The target is a DUF4019 domain-containing protein from Pseudoalteromonas.

Target sequence: MRKMLLLITFLRCFCANAEELEVIHRAKSWLTLIDNGQYQQSWQQADSLFKQAMPQSNWSKALKQVRVPLGKVILRKNLSLMNYDSLPGTPDGEYVIIQFQSQFMNKEQAIETISLSKSSGQWQPIGYFIN

Starting minibinder sequence: QSIKEIKEEIMEMLRSKDYDPEKLSELFEKLYRKLKEEGIPAADIIEDEGERFLKQLESGSKDVGLAAFLFMQMLELVLNQ

The predicted pose of the binder on its target:
């Protein structure tokens, strides 16, 4: 009985860590599209609600204005990950906000903030900004 | 009132999920006017998205909160440089 309870607890912890690694990898993969100037592809992979409210042309234009002057990314280190049941203005669901501490050729220190939603059953971006 | 203060007021309203649609519209109109007055370089992107958002608000769309959130994300992206 006690050994079975410990095994169940261990499996639940393992699954939680795998979920966090999955969403971090998803965020980094998506940011790589942006790093490479593939703004249309970054839009296509975003949450359906994001795509309904955010025209691809405006998304691409904003990213070009913000990211091209920064130059190439030099490093990106996961700084934080927070889980939420909702974001401001969004319906209830499963959300994650990830922050990266990043360095670009023309900006020595930046904080990238990515919001993701699991409403489709897969983690999909629903927001991004950089300070 | 500064752009930062207007943005914080909008976000607080959205976080509470308790908002007056007329007050939200007034805040966005105030924000839009302030951005134009200060000659913000991304004004054309903000103008296009602002017009789309105001139309959603006038229509009584169920998604107005989400649209407001996404517009604020766009502002953070283009203004915090």
């Amino acid at each position: 009985m006690r050994k079975m309870l410990l095994l169940i607890t261990f499996l639940r912890c393992f699954c939680a860590n795998a979920e966090e690694l999955e969403v971090i990898h998803r965020a980094k993969s998506w940011l790589t599209l942006i790093d490479n100037g593939q703004y249309q592809q970054s839009w296509q992979q975003a949450d359906s609600l994001f795509k309904q409210a955010m025209p691809q042309s405006n998304w691409s234009k904003a990213l070009k204005q913000v990211r091209v002057p920064l130059g190439k990314v030099i490093l990106r280190k996961n700084l934080s990950l927070m889980n939420y049941d909702s974001l401001p203005g969004t319906p209830d669901g499963e959300y994650v906000i990830i922050q990266f501490q990043s360095q670009f050729m023309n900006k020595e220190q930046a904080i990238e903030t990515i919001s993701l939603s699991k409403s489709s059953g897969q983690w999909q971006p629903i927001g991004y900004f950089i300070n | 009132q500064s752009i930062k203060e207007i943005k914080e007021e909008i976000m607080e309203m959205l976080r509470s999920k308790d908002y007056d649609p007329e007050k939200l519209s007034e805040l966005f109109e105030k924000l839009y006017r302030k951005l134009k007055e200060e000659g913000i370089p991304a004004a054309d992107i903000i103008e296009d998205e602002g017009e789309r958002f105001l139309k959603q608000l006038e229509s009584g769309s169920k998604d107005v909160g989400l649209a407001a959130f996404l517009f604020m994300q766009m502002l953070e992206l283009v203004l915090n440089q």

All structures and outcomes described here are computed predictions, not measurements.

The first candidate carries Leu77→Trp in helix 4 of the binder, and it ranks far worse than the starting design. The leucine rests against Val66, Tyr128 and Phe129 of the target, whereas with tryptophan the binder cannot be placed reliably. Both side chains are hydrophobic, so the likely difficulty is fitting a large, rigid indole among these residues. The starting design remains the running best.

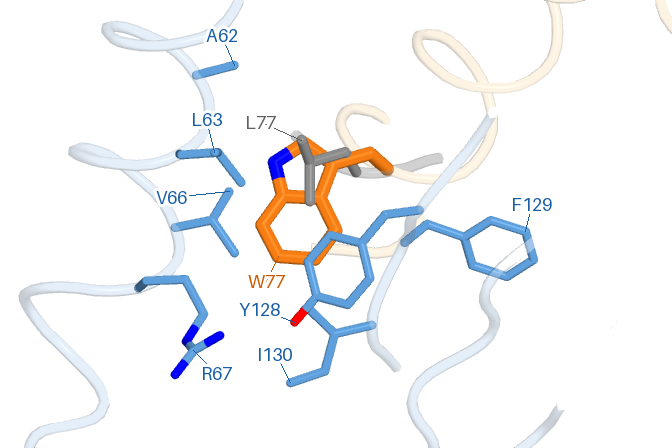
Leu77→Trp overlaid on the earlier pose, with the old side chain gray, the new one orange, and target residues, including Val66, Tyr128 and Phe129, blue. Here and below, any dashes link polar atoms that lie close in one sampled model; the discussion ignores those that don't recur across predictions.

Pairing Arg15→Ser in helix 1 with the same Leu77→Trp makes predicted binding far weaker. Arg15 originally lies against the target's Pro88, but the candidate has no dependable binding mode. Since the tryptophan alone has this effect, little can be learned about the serine.

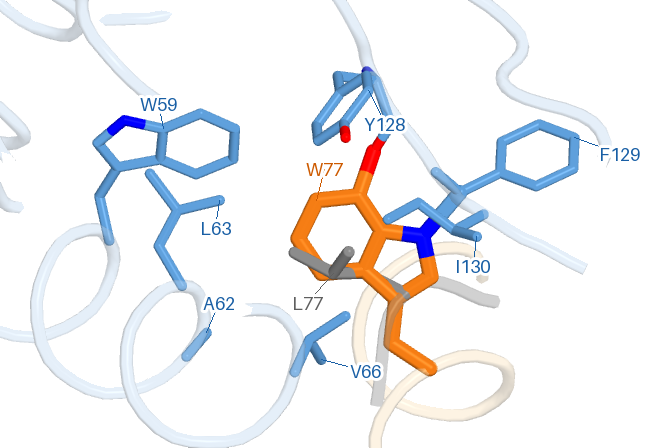
Leu77→Trp among target residues including Trp59, Val66 and Tyr128.

With Glu76→Arg and Leu77→Arg, neighbours in helix 4, the modelled interface deteriorates sharply. Both original residues touch the target's Phe129, and no convincing complex forms once they are replaced. Burying a charge in the leucine's hydrophobic site is a plausible cause, although this candidate does not separate the substitutions.

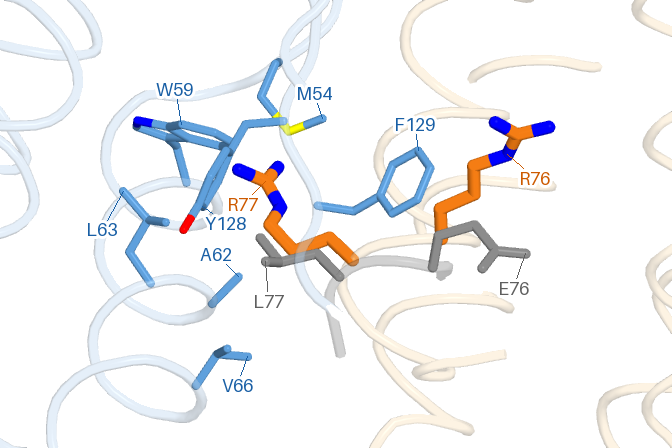
Leu77→Arg and Glu76→Arg overlaid on the earlier pose, with target Val66, Tyr128 and Phe129.

The combination of Leu77→Asp and Val78→Trp is predicted to destabilize the complex severely. In the running best these helix 4 residues meet the target's Val66 and Ala62, respectively, while the candidate's position on the target is uncertain. A carboxylate is costly to strip of water, and tryptophan may not fit where valine does; either could be responsible.

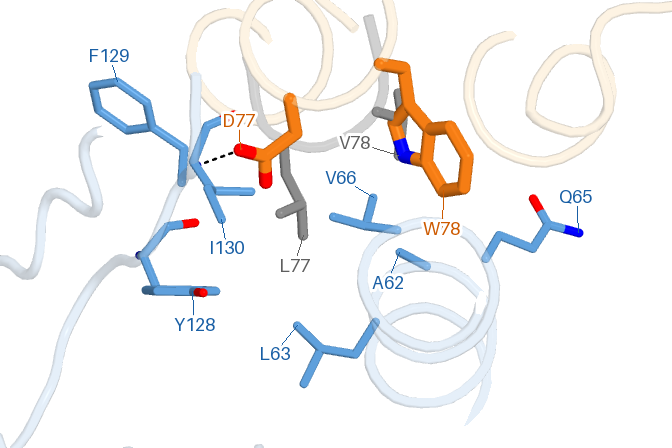
Leu77→Asp and Val78→Trp beside target Ala62, Val66 and Tyr128.

Leu14→His in helix 1, together with Glu76→Gly, ranks about the same as the running best and is not kept. Leu14 touches the target's Pro88 and Gly89, with a main-chain hydrogen bond to the latter; histidine stays against Pro88 and bonds to its backbone instead. Gly76 only grazes the target's Phe129 and Ile130. Elsewhere, binder Met11 and Arg15 leave Pro88, while hydrogen bonds appear to the target's Gln65 and Asn58, so gains and losses may cancel.

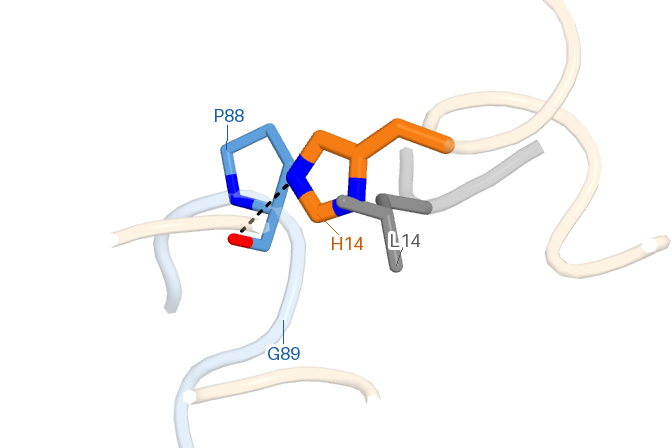
Leu14→His next to Pro88 and Gly89 of the target.

A candidate combining Arg52→Gln in helix 3 with Leu77→Gln ranks far worse. Arg52 normally leans on the target's Pro55, and the altered binder finds no reliable placement. Glutamine is uncharged and close to leucine in size, which suggests that position 77 needs nonpolar character as well as fit, though the change at 52 may contribute.

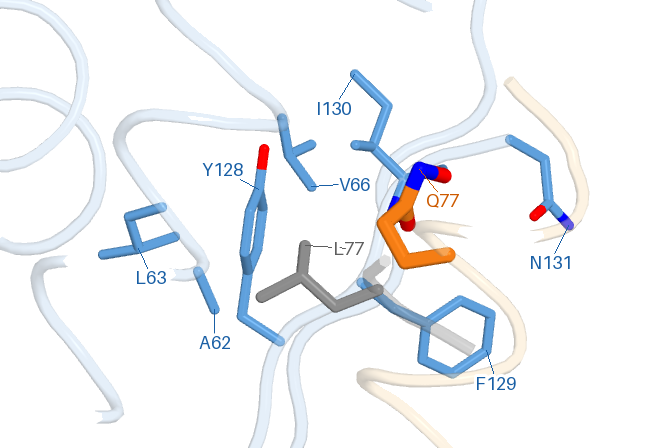
Leu77→Gln with target residues including Val66, Tyr128 and Phe129.

Lys17→Thr, in a binder loop, and Glu76→Leu are jointly predicted to be very harmful. Lys17 only brushes the target's Ser86 and Asp92, and Glu76 lies against its Phe129, yet the candidate yields no trustworthy complex. These modest contacts do not explain so large an effect, particularly as glycine at 76 is tolerated in another pairing.

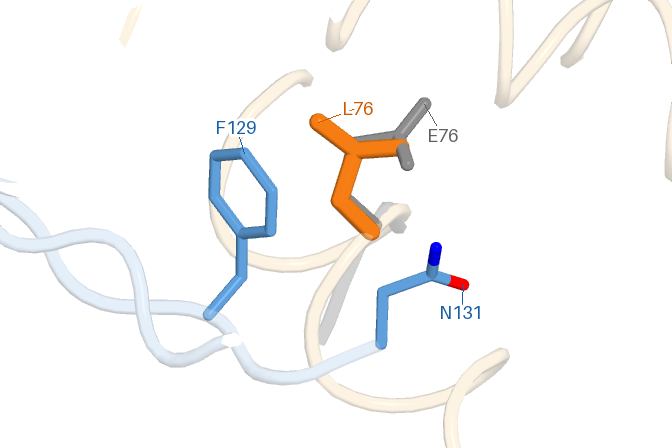
Glu76→Leu near Phe129 and Asn131 of the target.

When helix 4 receives Leu66→Gln and Gln73→Ile, predicted binding is weaker. Gln66 still touches the target's Leu49 but lacks the main-chain hydrogen bond to its Gly89, while Ile73 keeps target Phe129 and adds Gly127. Binder Met11 and Leu14 also lose contact with the target's Pro88. A looser hold on that target loop may account for the result, but neither substitution can be singled out.

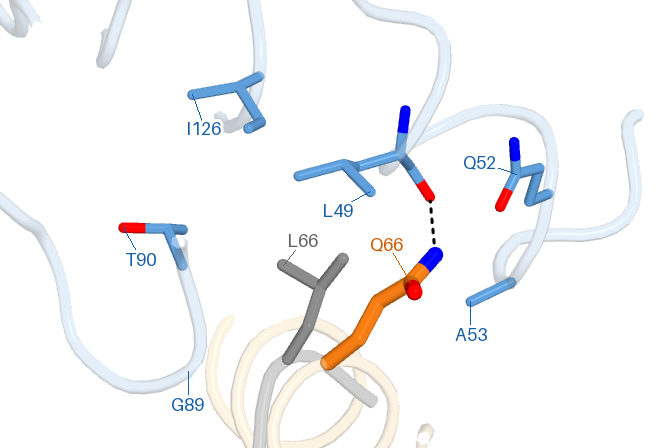
Leu66→Gln with target Leu49, Gly89 and Thr90.

Phe69→Met and Val78→Glu, also in helix 4, cause the modelled interface to deteriorate greatly. The original ring lies across Leu87, Pro88 and Thr90 of the target loop, and the valine meets target Ala62. The new contacts cannot be assigned with confidence. Loss of the broad aromatic surface, a charge at a nonpolar contact, or both could be to blame.

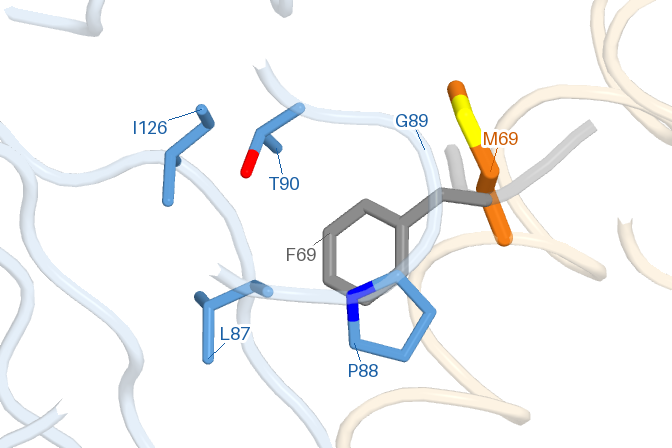
Phe69→Met beside target Leu87, Pro88 and Thr90.

On its own, Arg52→Glu ranks worse. The arginine rests on the target's Pro55, whereas glutamate makes no persistent contact with the target. Arginine's long side chain probably supplies a surface for the proline ring that the shorter, negatively charged glutamate cannot.

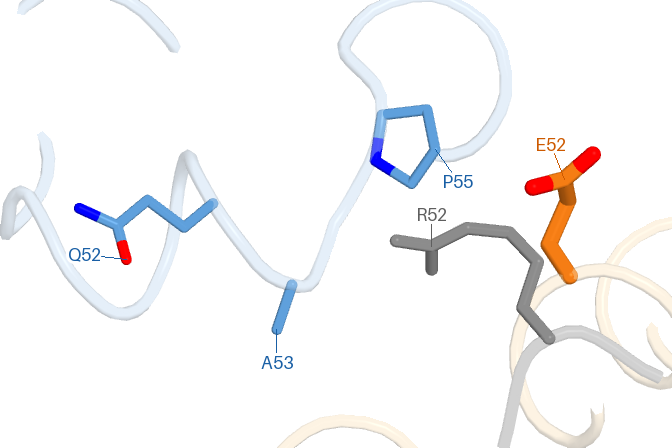
Arg52→Glu with target Gln52, Ala53 and Pro55.

The single substitution Leu66→Phe is predicted to destabilize the complex. Phenylalanine retains the leucine's contact with target Leu49 and its main-chain bond to Gly89, and also reaches Phe50, Ala53, Thr90 and Ile126. However, binder Leu14 loses its hold on Gly89, and binder Arg15 leaves Pro88. The larger ring may shift helix 1 away from the target loop, so that local gains come at a greater cost nearby.

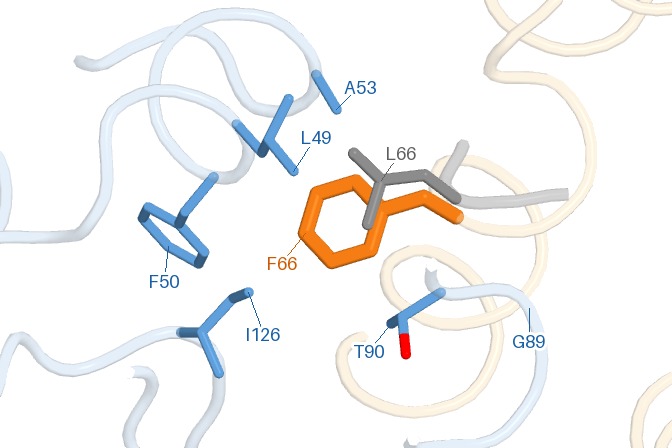
Leu66→Phe among target residues including Leu49, Phe50, Ala53 and Ile126.

With Leu14→Phe and Phe69→Val, predicted binding is much weaker. Both original residues engage the target loop around Pro88. Phe14 has no lasting contact with the target, and Val69 retains Pro88 but no longer reaches Leu87 or Thr90. The main-chain bonds from binder positions 14 and 66 to target Gly89 also disappear. New hydrogen bonds from helix 3 apparently cannot make up for releasing so much of the loop.

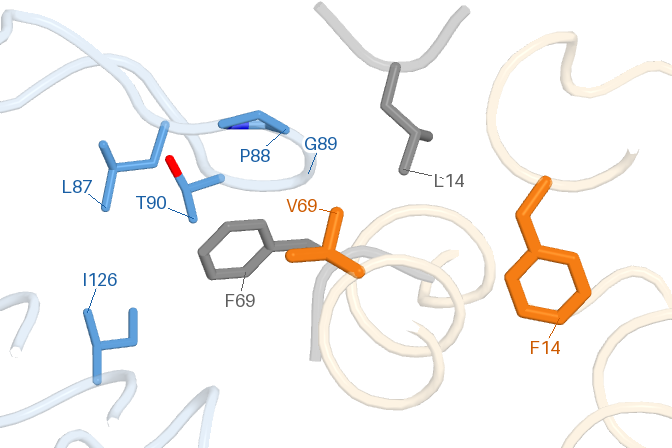
Phe69→Val and Leu14→Phe beside target Leu87, Pro88, Gly89 and Thr90.

Glu49→Gln, in helix 3, improves the modelled interface. Glutamate already touches and hydrogen-bonds to the target's Asn58. Glutamine preserves this, adds a hydrogen bond to the backbone of target Ala53, and settles against Met54; binder Asp48 also gains a bond to Asn58. Unlike a carboxylate, an amide can donate a hydrogen bond to a backbone carbonyl, which probably explains the advantage. This candidate becomes the running best.

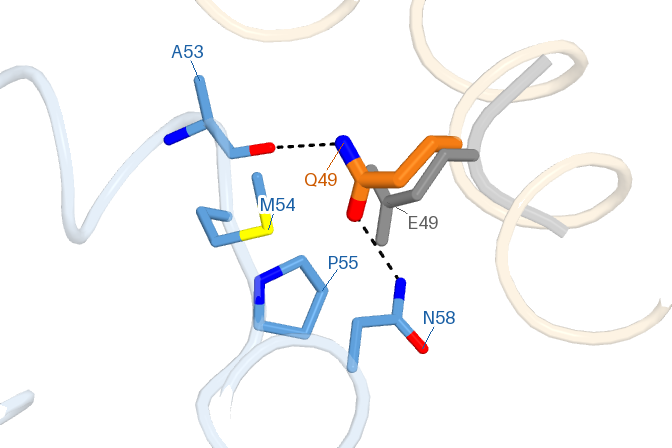
Glu49→Gln with target Ala53, Met54, Pro55 and Asn58.

Added to that design, Lys17→Glu and Leu70→Ile rank better. In the running best, Lys17 hydrogen-bonds to target Ser86 and forms a salt bridge with Asp92; glutamate gives these up and only skims Gly89. In helix 4, Ile70 keeps the leucine's contact with target Phe50 and extends to Ala53 and Met54. Binder Pro41 and Ala42 engage the target's Gln65 as helix 1 loses contacts with the loop. Isoleucine's branching may suit this nonpolar patch, but its effect is not isolated. Both substitutions are carried forward.

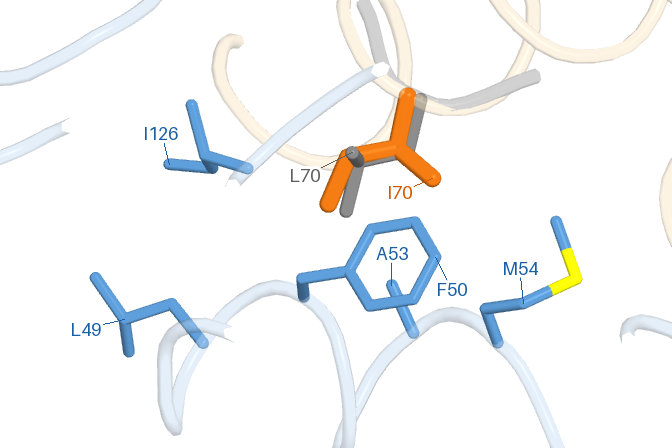
Leu70→Ile beside target Phe50, Ala53 and Met54.

Next, Ala67→Phe and Met74→Phe in helix 4 are predicted to stabilize the complex. Ala67 has no consistent partner on the target, whereas Phe67 reaches Leu49 and Ala53. Phe74 lies against target Met54, as the methionine does. Nearby, binder Asp63 gains contact with Leu49, and binder Phe69 exchanges target Pro88 for Ser115. Covering more hydrophobic surface from position 67 is an attractive explanation, although Phe74 may contribute too. The pair joins the running best.

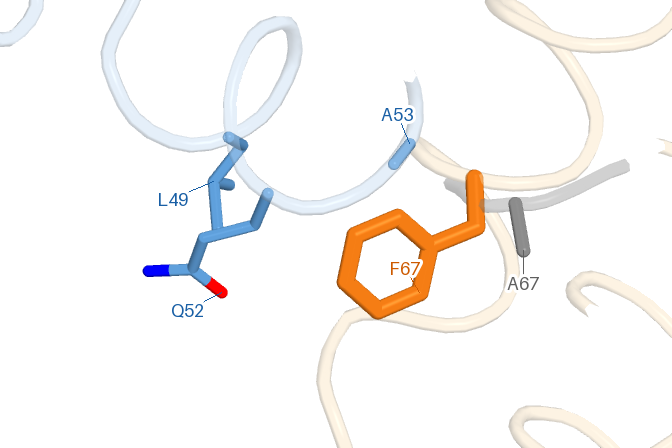
Ala67→Phe with target Leu49, Gln52 and Ala53.

Leu66→Ala is predicted to be harmless but brings no gain, so the leucine stays. Alanine gives up contact with the target's Leu49 and Thr90 and forms a main-chain hydrogen bond to Gly89. Binder Ile70 takes over from Phe67 against Leu49, and binder Phe69 returns to target Pro88. Neighbouring residues seem able to compensate for a smaller side chain here.

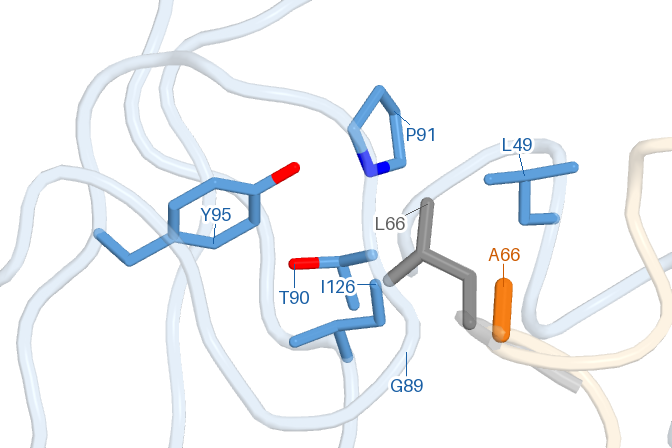
Leu66→Ala near target Leu49, Gly89 and Thr90.

With Glu76→Arg alone, predicted binding is essentially unchanged, and the running best stands. Arginine lies against the target's Phe129 just as glutamate does, suggesting that the sign of the charge matters little. This points to Arg77 as the problem in the earlier double-arginine candidate, although the surrounding design differs.

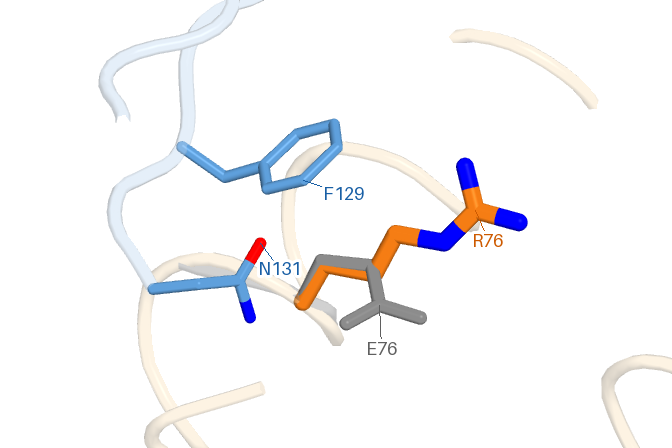
Glu76→Arg beside target Phe129 and Asn131.

The best design overall carries Lys17→Glu, Glu49→Gln, Ala67→Phe, Leu70→Ile and Met74→Phe. It ranks far better than the starting design, and its interface is predicted with confidence.

Final sequence: QSIKEIKEEIMEMLRSEDYDPEKLSELFEKLYRKLKEEGIPAADIIEDQGERFLKQLESGSKDVGLFAFIFMQFLELVLNQ

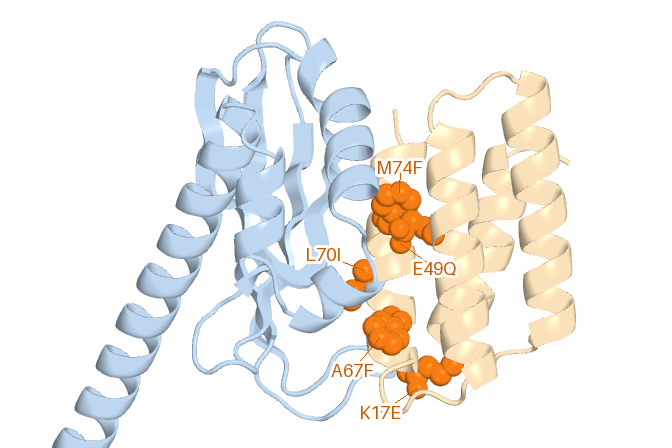
The whole final complex, with the target pale blue, the binder pale orange, and side chains that differ from the start shown as orange spheres.

The predictions favor a binder whose helix 4 presents a closely fitted hydrophobic face. Binder Leu77, which in the final model meets the target's Trp59, Val66, Tyr128 and Phe129, is best retained: tryptophan alone ranks far worse, as does every pairing with a polar or charged residue there. Phe67, Ile70 and Phe74, each introduced as part of a pair, cover the target's Leu49, Phe50, Ala53 and Met54. Binder Phe69 and Val78 also seem worth keeping, though they too are tested only in pairs.

On helix 3, the predictions favor an amide at position 49, able to bond to both the target's Asn58 and its Ala53 backbone, and arginine over glutamate at position 52, against target Pro55. Binder position 76 accepts either charge, and position 66 accepts leucine or, in the final setting, alanine. The changes to avoid are added bulk at 66 or 77, polarity at 77, and combinations that strip away Phe69's contacts with the target loop along with those of helix 1.